The binder covers a helical face of a four-helix bundle copper-binding protein from Glomeromycetes. This surface is largely polar, with charged and amide side chains surrounding a tyrosine, a histidine and a few aliphatic residues. A 93-residue minibinder meets it with a β-sheet and adjoining loops. All structures and binding effects described here are computed, not measured.

Target sequence: MAQTSKSNFEQMKYCMDSSAACLNCAEHASDEGCARTCRINAELASCTAKLMSLNAPQLNTLIDLTIKSSKECAEMCIKHKNDHCQTCAHSCQNLAQSLRQVTE

Starting binder: GKYSILDIDIDERTITVSFATKEDAERAVELIKRKLKERGIEDLLIIWLGYPPRIKGREVFSIWITLNDDATSDEEKLRKALEEAAEIVKGLQ

In silico complex, binder last:
Amino acid sequence: MAQTSKSNFEQMKYCMDSSAACLNCAEHASDEGCARTCRINAELASCTAKLMSLNAPQLNTLIDLTIKSSKECAEMCIKHKNDHCQTCAHSCQNLAQSLRQVTE
Amino acid sequence: GKYSILDIDIDERTITVSFATKEDAERAVELIKRKLKERGIEDLLIIWLGYPPRIKGREVFSIWITLNDDATSDEEKLRKALEEAAEIVKGLQ
């Protein structure tokens, strides 16, 4: 049975939302380690959305990396009480959860 | 009570518990926090309710539990706290 394009669209949307939230968090972060982690996740998330639209052969491998990166990003960001870090942490959690469904 | 658990994901740093309803997730997070507090380990973990992603057209409600590296540098103490949290979570099934 083929997956519906609606399912992939929701995951691509979470990728782009997380990418944007991570970039915003990185621009306002005072912790250089957090900023670096956020910038890496933003790249992986946006690339994942692009490879989903291309149905790329390496998609599942990239998804696995992005899940791990998003979990790390969420762990770092949730520690900081400001709004941009909290938003980033929640968006990264949503992305990791959504992406697990593709690889299951 | 029983909870409508969809998934439990446990790795070396994080537990994610996914629920079919918001009410079950909210009840569960309060119970988990209470049990961890009774064990004196709540401050060793960070626990939060996630924003729900839509999965196969349905909202999924999740609790995240992660190590609080800022609470202590003792990695074994943190891992034991996460193991105790995992046992509490498995007990919800």
């Amino acid at each position: 049975m083929a997956q519906t394009s609606k399912s992939n669209f929701e995951q691509m949307k979470y990728c782009m939302d997380s990418s944007a939230a991570c970039l915003n968090c990185a621009e306002h972060a005072s912790d250089e380690g957090c900023a670096r982690t956020c910038r890496i996740n933003a790249e992986l998330a946006s690339c994942t959305a692009k490879l989903m639209s291309l149905n790329a052969p390496q998609l599942n491998t990239l998804i696995d990396l992005t899940i791990k990166s998003s979990k790390e990003c969420a762990e770092m960001c949730i520690k900081h009480k400001n709004d941009h870090c909290q938003t980033c942490a929640h968006s990264c959690q949503n992305l990791a959860q959504s992406l697990r469904q593709v690889t299951e | 009570g029983k909870y409508s658990i969809l998934d439990i994901d446990i790795d070396e740093r994080t537990i994610t518990v996914s629920f079919a309803t918001k009410e079950d997730a909210e009840r569960a997070v309060e119970l988990i926090k209470r049990k961890l507090k009774e064990r004196g380990i709540e401050d060793l973990l960070i626990i939060w309710l996630g924003y729900p992603p839509r999965i196969k057209g349905r909202e999924v409600f999740s609790i995240w539990i992660t190590l609080n590296d800022d609470a202590t540098s003792d990695e074994e103490k943190l891992r034991k706290a996460l193991e105790e949290a995992a046992e509490i979570v498995k007990g919800l099934q």

## Candidate 1: T16K

Binder Thr16, in strand 2, rests against target Gln97. In the T16K variant, the binder's predicted hold is far weaker. No reliable bound arrangement emerges, so the cause is uncertain, though a positive charge near target Arg100 may be unwelcome.

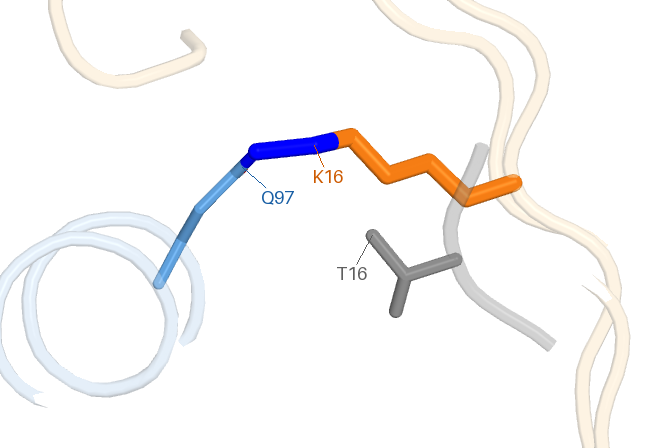
T16K beside target Gln97, with the old side chain gray, the new one orange and target residues blue. Dashes in these pictures mark polar contacts in a single prediction; the text counts only contacts that most of the models share.

## Candidate 2: D9P

Binder Asp9, in strand 1, forms salt bridges with target Lys71 and Arg100. The D9P variant shows greatly reduced binding in the model. Proline still touches Arg100 but forms no salt bridges. Lacking a backbone NH, it may also distort the strand.

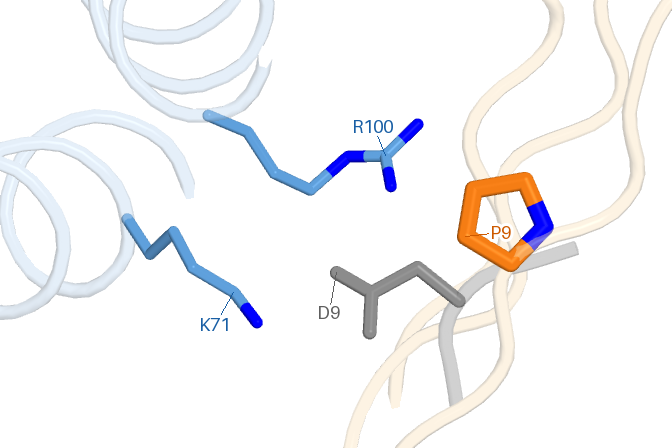
D9P with target Lys71 and Arg100.

## Candidate 3: I46A

Binder Ile46, in strand 3, lies against target Lys79. Should I46A be made, recognition is predicted to deteriorate. Alanine makes no lasting contact, probably being too short to reach the lysine's hydrocarbon stem. Binder Thr14 also loses its hydrogen bond to target Glu75.

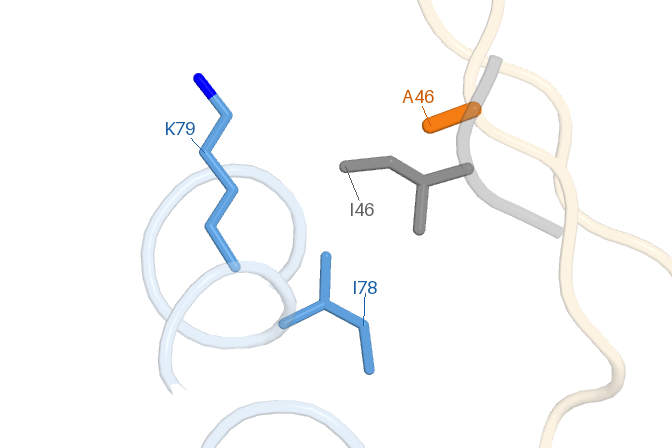
I46A with target Ile78 and Lys79.

## Candidate 4: P53Y

Binder Pro53, in strand 4, contacts target Tyr14 and Asn94. The binder is altered by P53Y, and its modelled grip stays much as it was. Tyrosine additionally reaches target Gln97, but binder Ser18 and Ser62 lose their hydrogen bonds to that residue, so gains and losses may cancel.

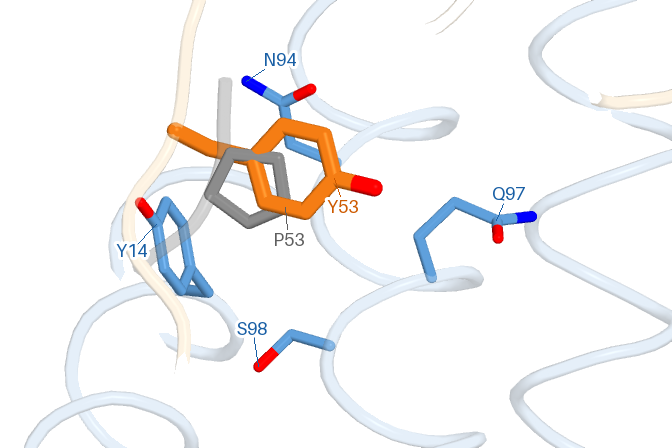
P53Y with target Tyr14, Asn94, Gln97 and Ser98.

## Candidate 5: P53M

The same proline, against target Tyr14 and Asn94, now becomes methionine. What P53M does to predicted binding is strengthen it. Methionine keeps those partners and adds target Gln97 and Ser98, apparently fitting without displacing the serine hydrogen bonds. This becomes the best design so far.

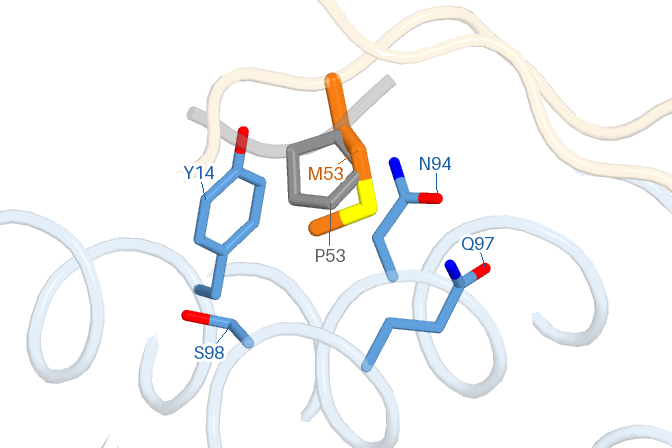
P53M with target Tyr14, Asn94, Gln97 and Ser98.

## Candidate 6: D9K

Binder Asp9 pairs with target Lys71 and Arg100, but now also lies near the like charge of target Glu104. Variant D9K shows little change in computed affinity. Lysine pairs with Glu104 instead, and binder Asp70 pairs with target Lys79, perhaps offsetting the lost salt bridges. This tolerance suggests that proline's problem at position 9 lies in the backbone.

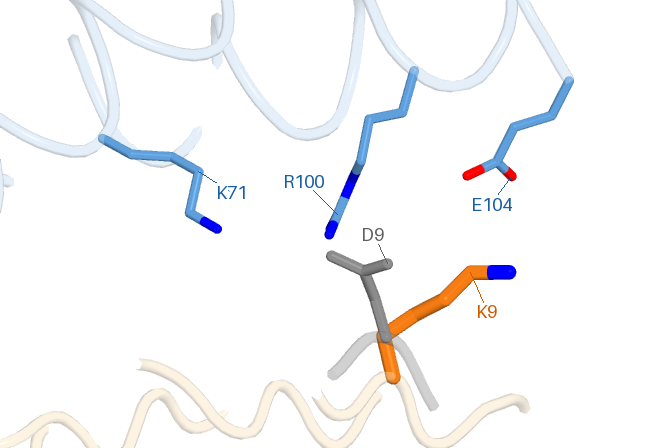
D9K with target Lys71, Arg100 and Glu104.

## Candidate 7: Y51R+T66H

Binder Tyr51, in a loop, leans on target His90, while Thr66, in strand 5, touches and hydrogen-bonds to target Glu75. In the Y51R+T66H variant, the predicted hold is stronger. Arg51 and His66 lie against the same partners, binder Trp48 gains contact with target Ala74 and Ala89, and binder Asp70 pairs with target Lys79. Closer packing may outweigh the hydrogen bonds lost, although this candidate cannot separate the substitutions. Both are carried forward.

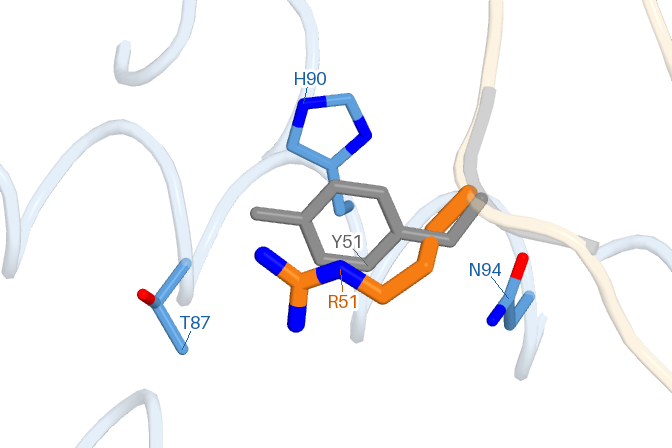
Y51R with target Thr87, His90 and Asn94.

## Candidate 8: M53V

Binder Met53 sits among target Tyr14, Asn94, Gln97 and Ser98. The M53V variant shows essentially unchanged binding in the model. Valine reaches the same residues, suggesting that a smaller aliphatic side chain can suffice here. Met53 stays.

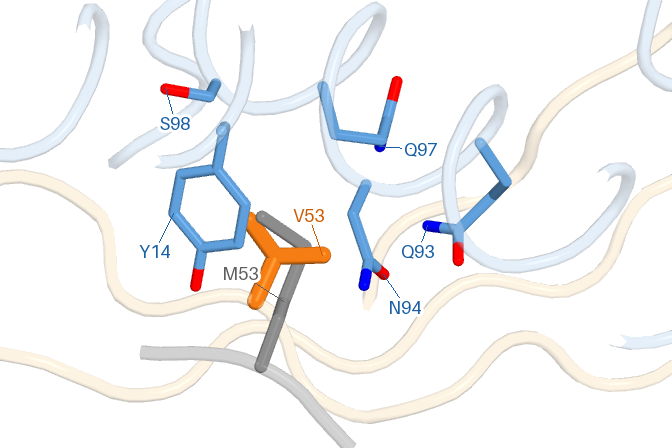
M53V with target Tyr14, Asn94, Gln97 and Ser98.

## Candidate 9: R51Y

Binder Arg51 rests on target His90. Should R51Y restore the original tyrosine, recognition is expected to continue much as before. Tyrosine covers His90 too, which points to His66 as the likelier source of the gain in candidate 7. Arg51 remains in place.

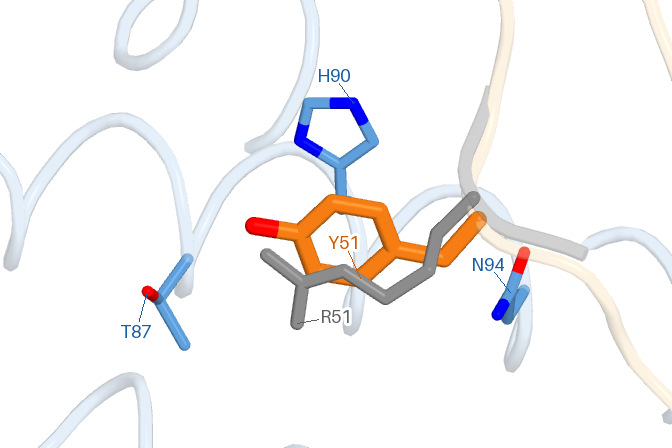
R51Y with target Thr87, His90 and Asn94.

## Candidate 10: G57D

Binder Gly57 lies in a loop with no persistent target contact. G57D leaves the predicted grip about as it was. Aspartate does not engage the target either, so this position probably lies outside the interface.

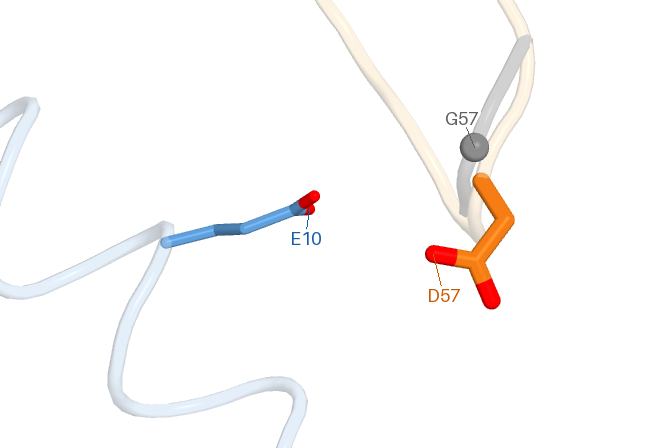
G57D with target Glu10.

## Candidate 11: T16Q

In the best design so far, binder Thr16 only grazes target Gln93 and Gln97. What T16Q does to modelled binding is leave it roughly as is. Glutamine contacts Gln97 and hydrogen-bonds to target Arg100, while binder Trp48 and Trp64 each give up some packing. Since a long neutral side chain fits, charge is the likelier explanation for lysine's effect here.

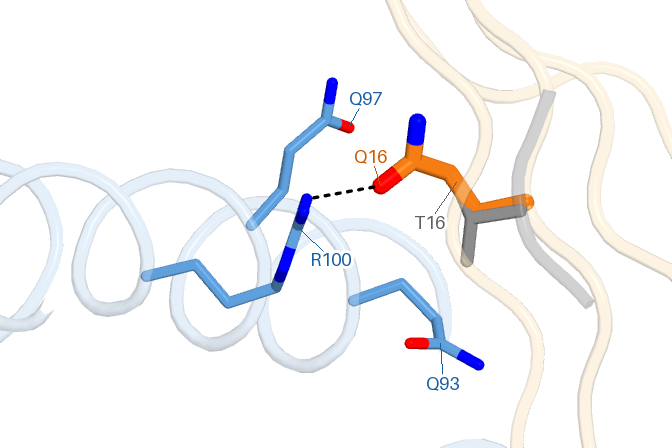
T16Q with target Gln93, Gln97 and Arg100.

## Candidate 12: D9E+K56L

Binder Asp9 bridges target Lys71 and Arg100, while Lys56, in a loop, brushes target Glu10 and Gln101. Variant D9E+K56L has about the same predicted affinity. Glutamate preserves the salt bridges and leucine only skims target Ser7 and Glu10, so the interface chemistry hardly changes.

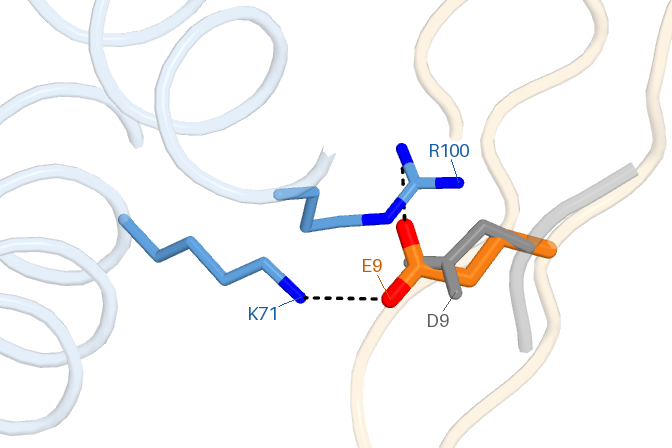
D9E with target Lys71 and Arg100.

## Candidate 13: I55F

Binder Ile55, in strand 4, contacts target Gln101. In the I55F variant, the computed hold is stronger. The ring spans target Gln97 and Gln101, whose flat amide groups plausibly suit an aromatic face. Nearby, binder Arg54 settles against target Glu10, and the backbone of binder Lys56 hydrogen-bonds to Gln101. Phe55 joins the best design so far.

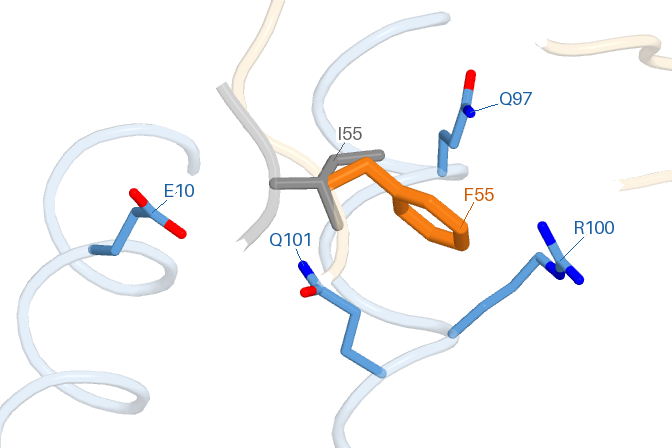
I55F with target Glu10, Gln97, Arg100 and Gln101.

## Candidate 14: R54D+H66F

Binder Arg54, in strand 4, forms a salt bridge with target Glu10 and a backbone hydrogen bond to target Tyr14; binder His66 lies against target Glu75. The R54D+H66F variant shows sharply reduced predicted binding. Asp54 keeps the backbone bond but faces Glu10 with a like charge, and Phe66 offers Glu75 only a nonpolar ring. Repulsion is a plausible cause, but neither substitution is tested alone.

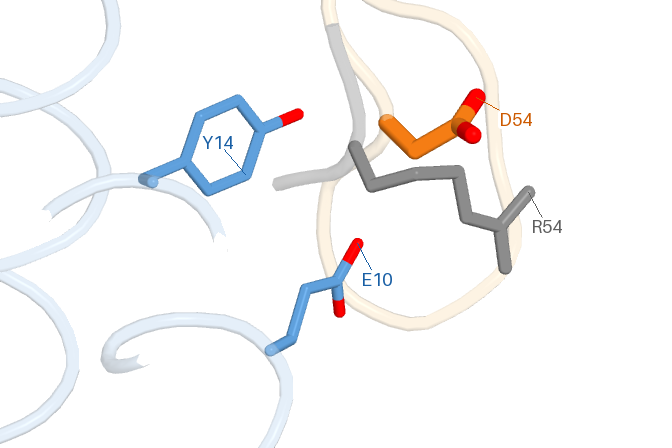
R54D with target Glu10 and Tyr14.

## Candidate 15: D7L

Binder Asp7, in strand 1, pairs with target Arg100. Should D7L be made, recognition is expected to deteriorate. Leucine merely brushes target Gln97, and the lost salt bridge probably accounts for the decline.

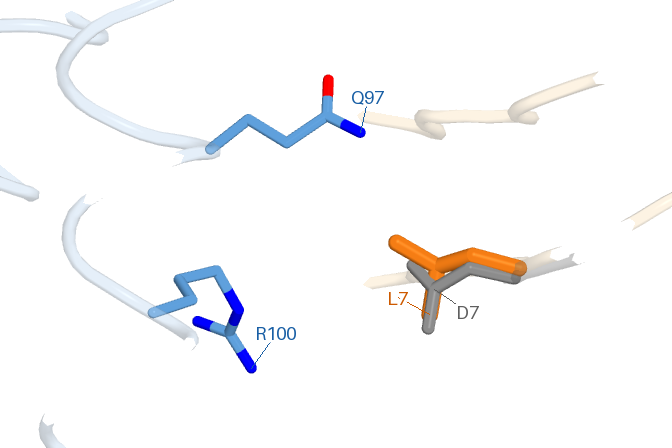
D7L with target Gln97 and Arg100.

## Candidate 16: M53V+F55L

Binder Met53 contacts target Tyr14, Asn94, Gln97 and Ser98, while Phe55 covers Gln97 and Gln101. The binder is altered by M53V+F55L, and its predicted grip is loosened. Valine now reaches only Tyr14 and Asn94. Leucine touches Gln97, Ser98 and Gln101, but binder Lys56 loses its backbone bond to Gln101. Valine was tolerated earlier, so the loss may reflect the missing ring or the shrinking of both neighbors together.

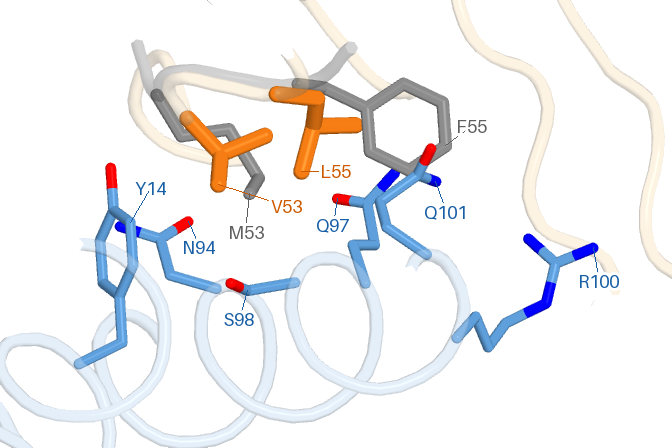
M53V+F55L with target Tyr14, Asn94, Gln97, Ser98 and Gln101.

## Candidate 17: D9E

Binder Asp9, paired with target Lys71 and Arg100, now becomes glutamate with no accompanying substitution. D9E leaves computed binding about as it is. Glutamate keeps the Lys71 salt bridge and still lies against Arg100, again suggesting that exact pairing here matters little.

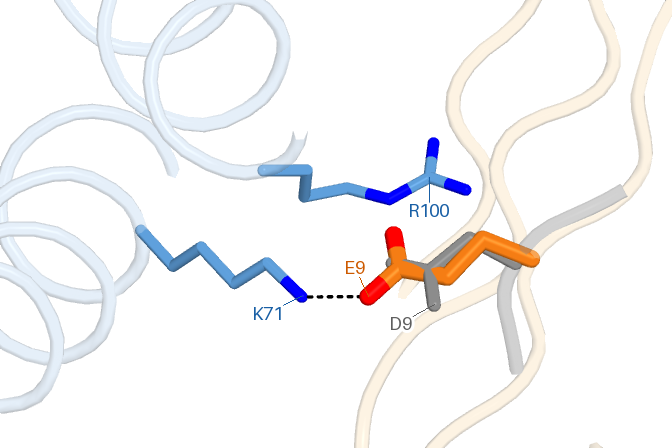
D9E with target Lys71 and Arg100.

## Candidate 18: R51N

Binder Arg51 rests on target His90 and hydrogen-bonds to it through the backbone. Variant R51N shows no appreciable change in predicted affinity. Asparagine keeps these contacts and adds a side-chain hydrogen bond, so His90 seems to accept quite different partners.

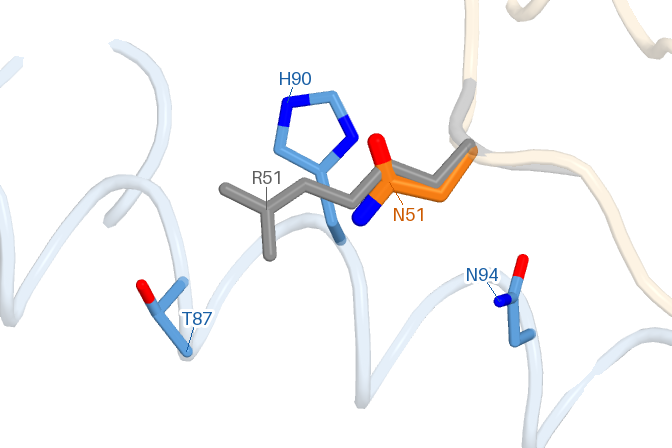
R51N with target Thr87, His90 and Asn94.

## What the target asks of a binder

The best design overall carries Y51R+P53M+I55F+T66H. Its interface is modelled with confidence, and it is predicted to bind far better than the starting binder.

Final binder: GKYSILDIDIDERTITVSFATKEDAERAVELIKRKLKERGIEDLLIIWLGRPMRFKGREVFSIWIHLNDDATSDEEKLRKALEEAAEIVKGLQ

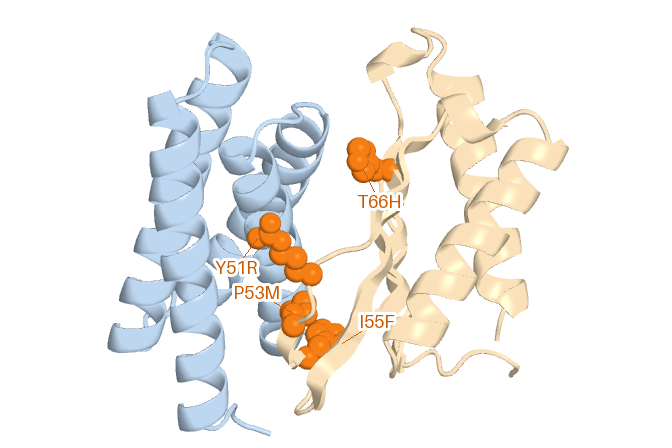
The final complex, with the target pale blue, the binder pale orange and the side chains that differ from the start as orange spheres.

The predictions favor broad packing across this polar face. Binder position 53 suits an aliphatic side chain, most consistently methionine, against target Tyr14, Asn94, Gln97 and Ser98. Position 55 suits phenylalanine over Gln97 and Gln101, position 46 a side chain large enough to reach Lys79, and position 66 probably histidine against Glu75. Binder Trp48 and Trp64 pack centrally, though neither is varied.

Around this packing, the predictions favor complementary charges: binder Asp7 opposite target Arg100 and, less certainly, binder Arg54 opposite target Glu10. Positions 9, 51 and 57 allow more freedom. They disfavor proline at 9, lysine at 16, leucine at 7, alanine at 46, shrinking 53 and 55 together, and combining aspartate at 54 with phenylalanine at 66.